Scientist: The starting design is a 64-residue minibinder, and its target is the alcohol dehydrogenase-like C-terminal domain-containing protein from Aspergillaceae. How does the one sit on the other?
Target: MGHCLKPRNVATDAVKTSYHAATRRAKVKPGQVAFLFDLGGLGFNALQIVLYRGARVIASDVRAELLDQGAQFGVPREDIVPAGKSVCDFVRERRLQGRIDTTLDFVGMHQTFQDAQHIIRRGGKLLCVGTLDEQNRVDMKIGIQKRLKIVF
Starting design: RGYSASVKAEPGGLLPIRPSFEYYEDYDLYAEIEFEDEKDLEDPEAFAKKVKKQMEESVEKQLQ

Predicted starting complex, target first:
């Protein structure tokens, strides 16, 4: 129990949290492809940071108005999953298998976590930022076969 | 209190993970795990313990 948390944190900041997710945790590099689940506050900030770092964003959200906002801020429409469209189908139809280096999941529900495991490339990194569901179920076969890195 | 994680093997090759960072809401901490050894599929219970240990070590490294 004797662990002492250092008092360097002032307060949770959506921009700072999104920045750390995109940089320290995901380590997104120029030329890489990041798939973002949820373009709410954290996700939209992450979208801007990822684009600024010279990486490609592919985005999914159930809310069409947030998808429109993503497009207005620089995500090509062809990289936006239409509202209601299956993420896995979108990736397959766009020939993106093997092309997604990192997933940033700002929802944290069963379906988004399962989708991330299926769409990510071998050796890719999954970030679990959102916590809507209490558990994240890793498919051991997928995790090992793809040699996944997962960040919670 | 600090970091804790629940990791258990389930039937069907699933590994539910529930991280908890009770005292870490004010910190930018994270647990990182990596999958690379195909032999881990042979003993899911041992694999679950290995994953839990990786998560704990990842957090401890950040606190040093």
């Amino acid at each position: 129990m004797g662990h002492c948390l250092k008092p360097r944190n002032v307060a949770t900041d959506a921009v700072k949290t999104s920045y750390h997710a995109a940089t320290r945790r995901a380590k997104v590099k120029p030329g890489q492809v990041a798939f973002l689940f949820d373009l709410g506050g954290l996700g939209f900030n992450a979208l801007q940071i990822v684009l600024y770092r010279g990486a490609r964003v592919i985005a999914s959200d159930v809310r069409a108005e947030l998808l429109d906002q993503g497009a207005q801020f620089g995500v090509p429409r062809e990289d936006i999953v239409p509202a209601g469209k299956s993420v896995c189908d979108f990736v397959r139809e766009r020939r993106l298998q093997g092309r997604i280096d990192t997933t940033l999941d700002f929802v944290g529900m069963h379906q988004t976590f399962q989708d991330a495991q299926h769409i990510i490339r071998r050796g890719g990194k999954l970030l679990c930022v959102g916590t809507l569901d209490e558990q994240n179920r890793v498919d051991m076969k997928i995790g090992i076969q793809k040699r996944l890195k997962i960040v919670f | 209190r600090g970091y804790s994680a629940s990791v258990k093997a389930e039937p069907g090759g699933l590994l539910p993970i529930r991280p908890s960072f009770e005292y870490y809401e004010d910190y930018d901490l994270y647990a990182e795990i990596e999958f690379e050894d195909e032999k881990d599929l042979e003993d899911p219970e041992a694999f679950a313990k290995k994953v839990k240990k990786q998560m704990e070590e990842s957090v401890e490294k950040q606190l040093q």

Colleague: Mostly by strand pairing. Binder strand 2 runs along target residues N136 to M140, with backbone H-bonds from G13, L15 and I17. Binder strand 3 pairs with the target's I150 and F152 through I33 and A31. Between these strands and the helices, binder F35 packs on V138, G143, I144, L148 and I150, while L41, P44 and F47 cover M140. Acidic binder residues meet basic target ones: E10 with R137, D28 with R24 and R25, E32 with K125. Keep in mind that all of this, structures and binding effects alike, is computed; no laboratory measurement stands behind it.

Scientist: Take A31R/I33M first, two mutations in strand 3. A31 offers only its backbone H-bond with F152; I33 has one with I150 and also packs on I150 and F152. What happens?

Colleague: The pair is expected to hurt, so the starting design remains the best design so far. Both backbone H-bonds survive, M33 packs as I33 did, and R31 now lies against F152. Elsewhere, D28 loses its H-bond to H20 and E32 its salt bridge with K125. Perhaps a long, charged side chain suits position 31 poorly, but the two mutations can't be separated here.

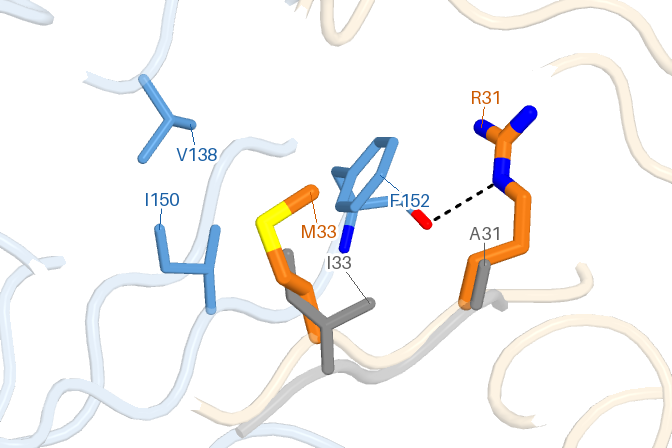
Close-up of A31R/I33M, with the old side chains gray, the new ones orange and target residues V138, I150 and F152 blue. In every panel, a dashed line is a polar contact in that particular model; the description keeps to bonds found in a majority of the models.

Scientist: Next is D26G, in the loop before strand 3. D26 has no steady contact with the target. Does removing its charge matter?

Colleague: Predicted affinity is about level, and the mutation is not kept. G26 touches nothing either. Around it, D28 loses its salt bridge with R24 and E32 the one with K125, while G12 gains a backbone H-bond to K141 and L41 packs on K141. These gains and losses may roughly cancel.

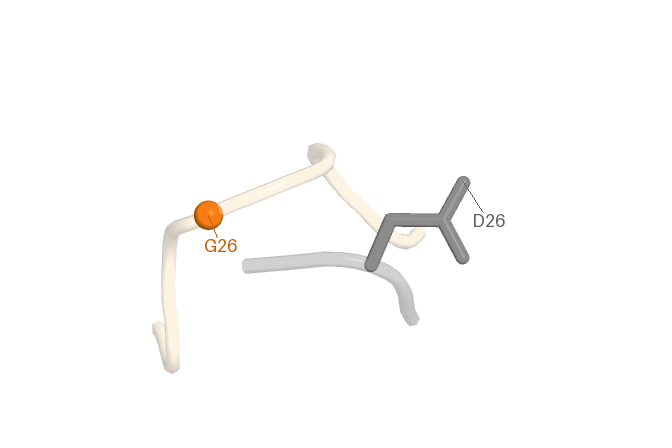
Close-up of D26G, the old binder laid onto the new pose, with no target residue near enough to be drawn.

Scientist: Y3F sits in strand 1, and Y3 has no steady target contact. The mutation only removes a hydroxyl. Does the model notice?

Colleague: It does: Y3F is expected to help, and it becomes the best design so far, the one later mutants build on. F3 still doesn't reach the target. F21 now packs on F152, but R18 no longer packs on E134 and E32 loses its salt bridge with K125. The contacts don't explain the gain; an effect inside the binder is possible, but unproven.

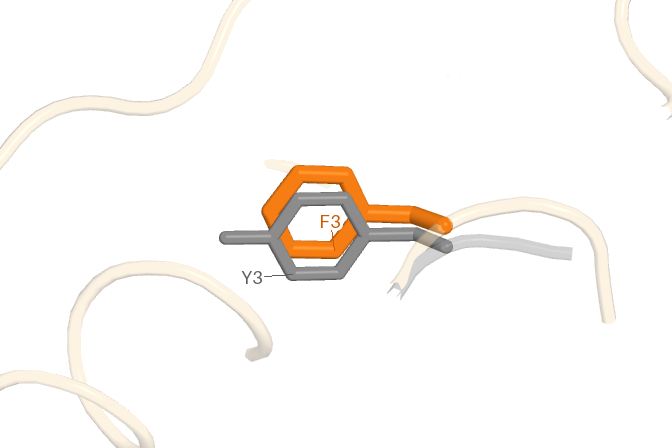
Close-up of Y3F, with no target residue near enough to be drawn.

Scientist: Back to position 31, now on the Y3F background. A31G trims the side chain to nothing, where A31 gives its backbone H-bond with F152.

Colleague: Predicted affinity falls sharply, and A31 stays. Yet G31 keeps that backbone H-bond, and D28 even gains one from its own backbone to R24. So the contacts don't account for the drop. Glycine's extra flexibility in a pairing strand is a plausible cause.

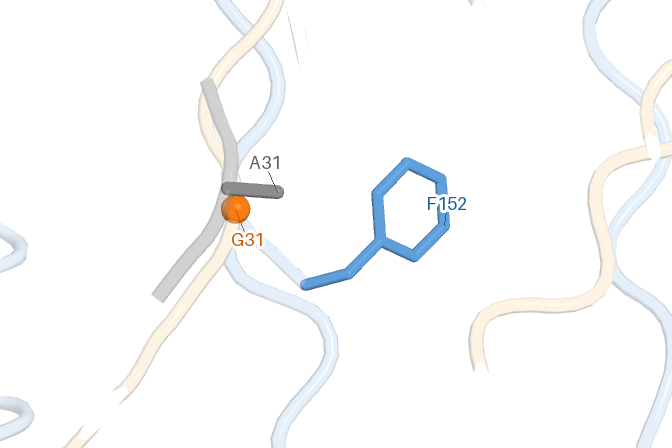
Close-up of A31G beside target residue F152.

Scientist: And the opposite direction, A31L, which puts a larger nonpolar side chain in the same place?

Colleague: A31L is predicted to destabilize the complex badly, so it is dropped. L31 holds the backbone H-bond with F152 but adds no packing of its own. Meanwhile F21 and M55 come away from F152, and I33 from I150. Leucine's bulk probably disturbs its neighbors.

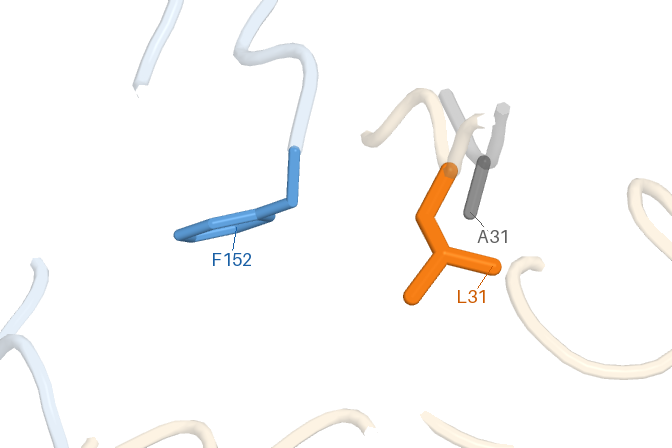
Close-up of A31L beside target residue F152.

Scientist: Y30A/F35K changes two aromatic loop residues. Y30 packs on R25 and V151; F35 packs on V138, G143, I144, L148 and I150 and shares a backbone H-bond with L148.

Colleague: The mutant fares far worse in the predictions and isn't carried forward. The model can't place it reliably, so no new contacts can be read. A likely reason is that two aromatic rings are lost and a charge is put where the surroundings are largely nonpolar. How much each mutation contributes is unknown.

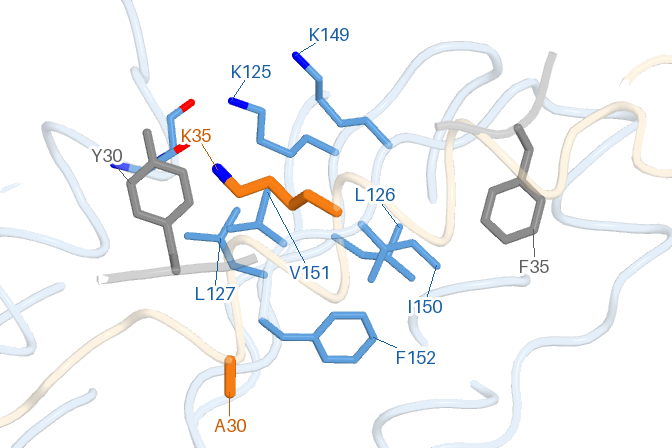
Close-up of Y30A/F35K, the mutant laid onto the earlier design's pose, with target residues including R25, K149, V151 and F152.

Scientist: What about a milder change at 35, paired with one at 28? In D28Q/F35M, D28 starts out packed on H20, and F35 has the contacts you just heard.

Colleague: Little changes in predicted affinity, and the best design so far holds. Q28 makes an H-bond to R25. M35 still packs on V138, G143 and I144 and keeps the backbone H-bond with L148, though it no longer packs on L148 or I150. Methionine is nonpolar and flexible, which may be why it is tolerated, at least alongside D28Q.

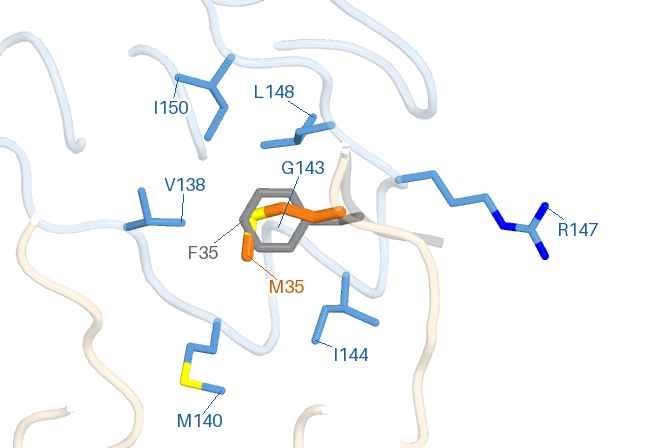
Close-up of F35M from the D28Q/F35M mutant, with target residues V138, M140, G143, I144, R147, L148 and I150.

Scientist: L14Q is in strand 2, where L14 packs on D139. It swaps a greasy side chain for a polar one.

Colleague: The predictions see no real difference, so L14 remains. Q14 makes an H-bond to D139. That polar contact may make up for the lost packing, since leucine has little to offer an acidic partner.

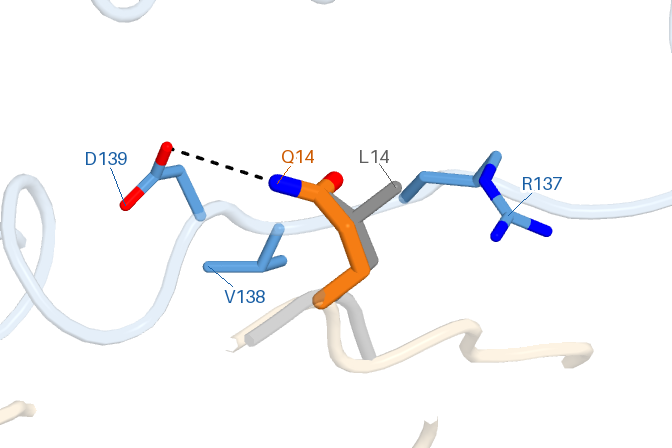
Close-up of L14Q, with target residues R137, V138 and D139.

Scientist: E32K reverses a charge in strand 3. E32 packs on V151, and its salt bridge with K125 is already absent in the best design so far.

Colleague: Again the prediction is nearly flat, and E32 is retained. K32 packs on V151 just as E32 does. Nearby, L14 packs on R137, R18 shifts from Q135 to E134, and I33 loses its packing on I150. With no salt bridge to lose, the reversed charge may cost little.

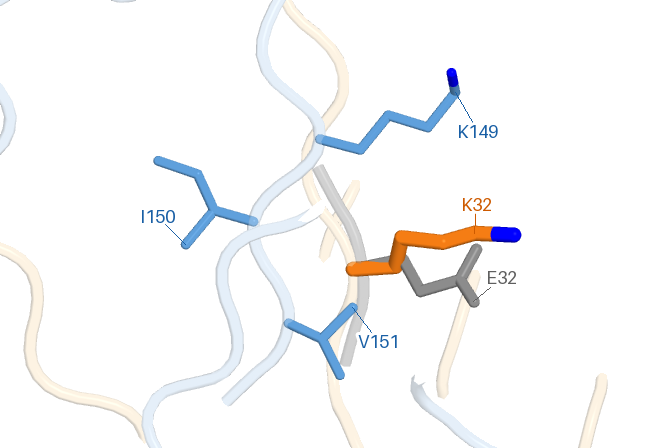
Close-up of E32K, with target residues K149, I150 and V151.

Scientist: A31G/D40N returns to glycine at 31 and adds a helix 1 mutation. A31 has its backbone H-bond with F152, and D40 only grazes I144.

Colleague: A large predicted drop, so neither mutation is kept. G31 preserves the backbone H-bond, and N40 has no steady contact. D37 gains a salt bridge with R147, but F21 leaves F152 and E38 leaves I144. A31G alone also falls far, so it may account for much of this; D40N doesn't rescue it, and its own effect stays unknown.

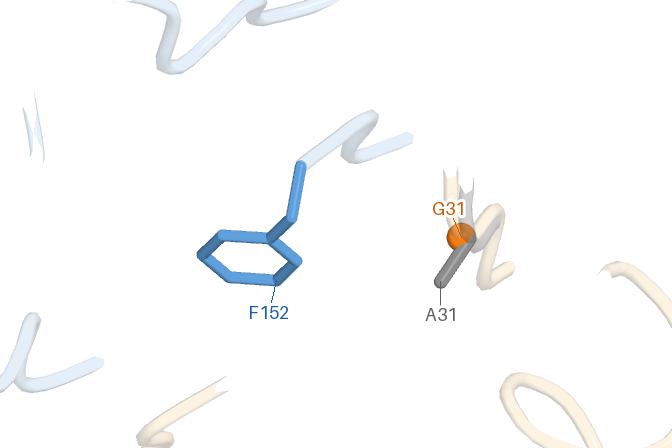
Close-up of A31G from the A31G/D40N mutant, beside target residue F152.

Scientist: E32R, then: another positive side chain in place of E32 and its packing on V151, but a larger one.

Colleague: This one also comes out about even, and the best design so far is unchanged. R32 makes only slight contact with I150 and V151. R18 now packs on E134, while I33 loses its packing on I150. The side chain at 32 seems to carry little of the predicted binding.

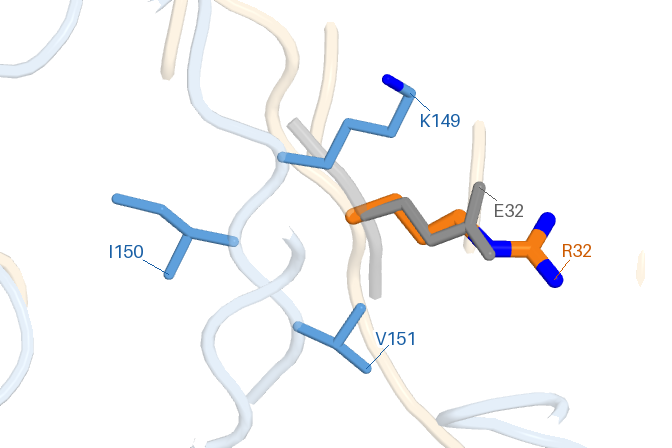
Close-up of E32R, with target residues K149, I150 and V151.

Scientist: F35Y keeps the ring and adds a hydroxyl. F35 still packs on V138, G143, I144, L148 and I150, with its backbone H-bond to L148. Is that a small change?

Colleague: Not to the model, which expects it to hurt a great deal; F35 stays. Y35 still packs on V138, G143, I144 and I150, but both the packing and the backbone H-bond with L148 are gone. The likely problem is a polar hydroxyl among mainly nonpolar neighbors.

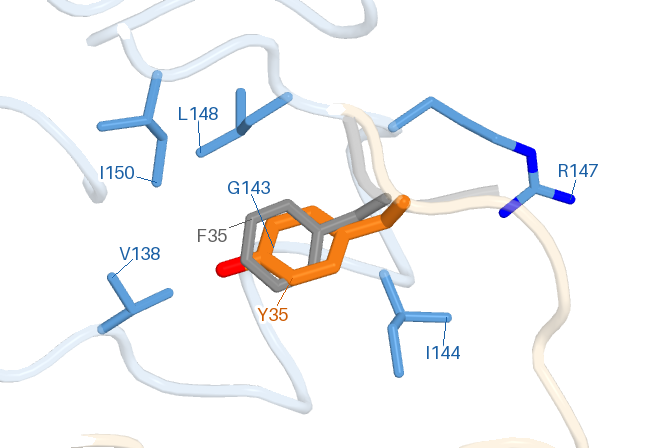
Close-up of F35Y, with target residues V138, G143, I144, R147, L148 and I150.

Scientist: L15G empties a position in the middle of strand 2. L15 has a backbone H-bond with V138 and packs on M140.

Colleague: Predicted affinity is far lower, and the mutation is rejected. The binder shifts on the target, leaving G15 with only a faint touch on V138. G13 and I17 lose their backbone H-bonds with M140 and N136, though L14, I17 and F35 now pack on M140. Losing leucine's nonpolar bulk probably loosens the strand's hold.

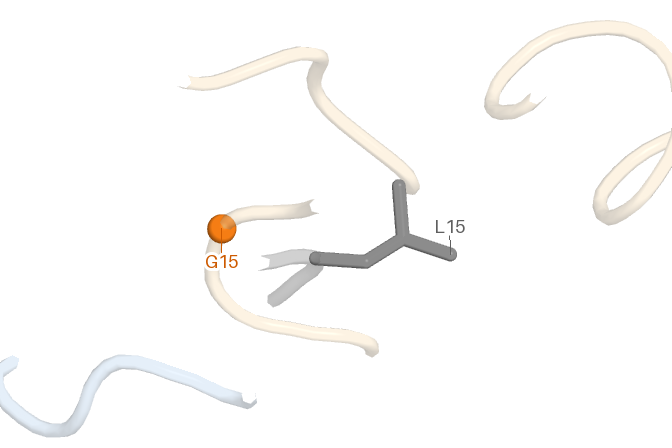
Close-up of L15G, the old binder laid onto the new pose, with no target residue near enough to be drawn.

Scientist: E32Y tries an aromatic ring where E32 packs on V151.

Colleague: Predicted affinity barely moves, so E32 is kept. Y32 packs on both K149 and V151, and the R18 side chain makes an H-bond to the backbone of E134. Against that, R18 stops packing on Q135 and I33 on I150. The ring's extra contact may simply be offset by those losses.

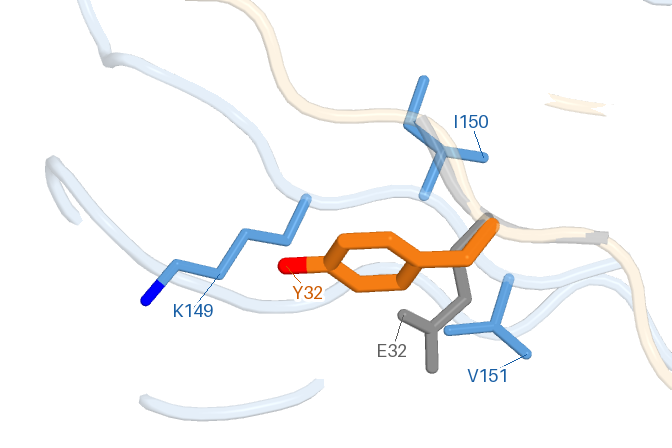
Close-up of E32Y, with target residues K149, I150 and V151.

Scientist: I33Q puts a polar side chain where I33 packs on I150 and F152, beside its backbone H-bond with I150.

Colleague: It is predicted to destabilize the complex severely, and I33 remains. The predicted placement is too uncertain to read any contacts from it. A polar amide is probably a poor replacement for isoleucine against two nonpolar target residues.

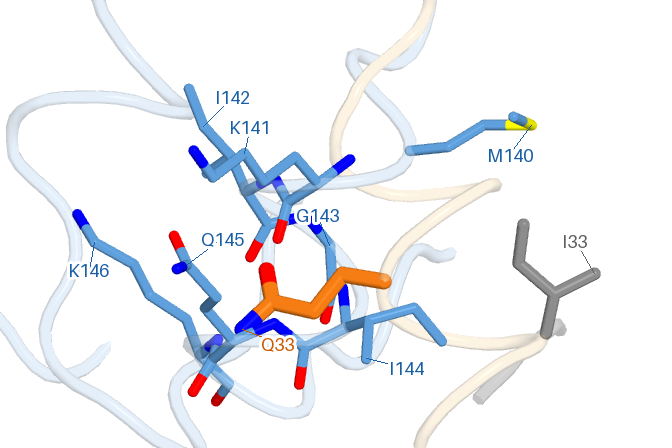
Close-up of I33Q, the mutant laid onto the earlier design's pose, with target residues M140 to K146.

Scientist: P16S/F35L pairs strand 2 with the loop at 35. P16 only brushes Q135, N136 and R137; F35 has its broad packing and its backbone H-bond with L148.

Colleague: Predicted affinity rises strongly, and the double mutant replaces the best design so far. S16 makes an H-bond to Q135. L35 packs on G143 and I144 only, but keeps the backbone H-bond with L148, and R18 also packs on E134. A polar side chain near Q135 and a smaller nonpolar one at 35 both look suitable, but nothing here shows which mutation matters more.

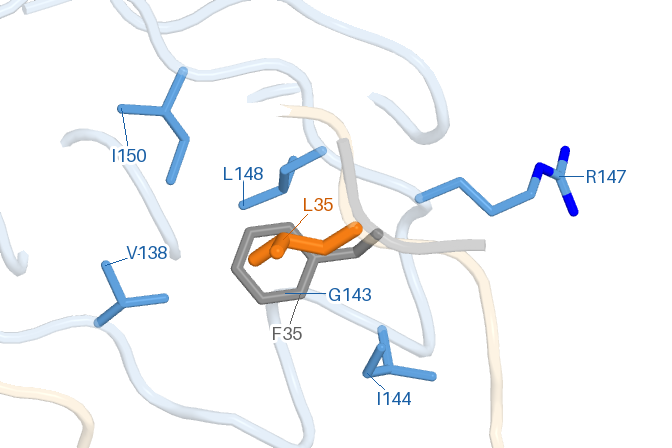
Close-up of F35L from the P16S/F35L mutant, with target residues V138, G143, I144, R147, L148 and I150.

Scientist: Which design ends up as the overall best?

Colleague: That last one, which carries Y3F/P16S/F35L relative to the start and has a much higher predicted affinity than the starting design.
Final design: RGFSASVKAEPGGLLSIRPSFEYYEDYDLYAEIELEDEKDLEDPEAFAKKVKKQMEESVEKQLQ

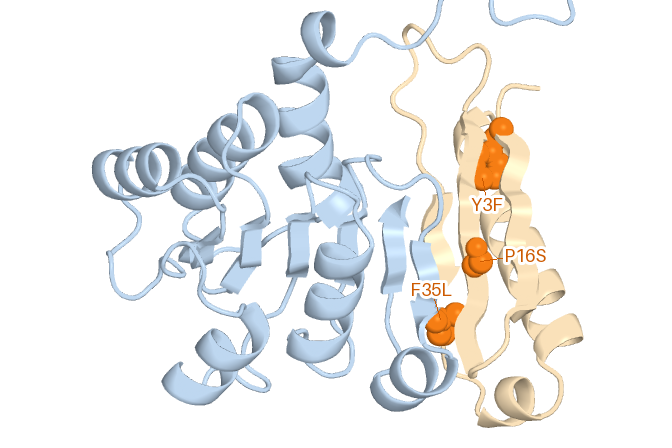
The whole final complex, target pale blue and binder pale orange, with the side chains that differ from the start as orange spheres.

Scientist: So what does this target want from a binder?

Colleague: The predictions favor two well-paired strands with nonpolar side chains behind them. In strand 2, L15 should stay large and nonpolar, since glycine there upsets the pairing. In strand 3, I33 should stay nonpolar: glutamine does badly, while methionine was seen only beside A31R. Position 31 favors small alanine. Glycine and leucine both fare far worse, and arginine, tried only with I33M, also loses.

Scientist: And position 35?

Colleague: A nonpolar side chain that leaves the backbone H-bond with L148 in place. Leucine appears in the best mutant and methionine holds level, though each came with a second mutation. Avoid tyrosine there, and probably lysine, which was tested only with Y30A.

Scientist: Where is there freedom?

Colleague: At 32, where glutamate, lysine, arginine and tyrosine score alike, and at 14, where glutamine matches leucine. Serine at 16 is promising but not isolated. Acidic E10 and D28 suit the basic R137, R24 and R25, though D28Q beside F35M costs little. And Y3F is a reminder that a residue far from the target can still shift the prediction, for reasons the contacts don't show.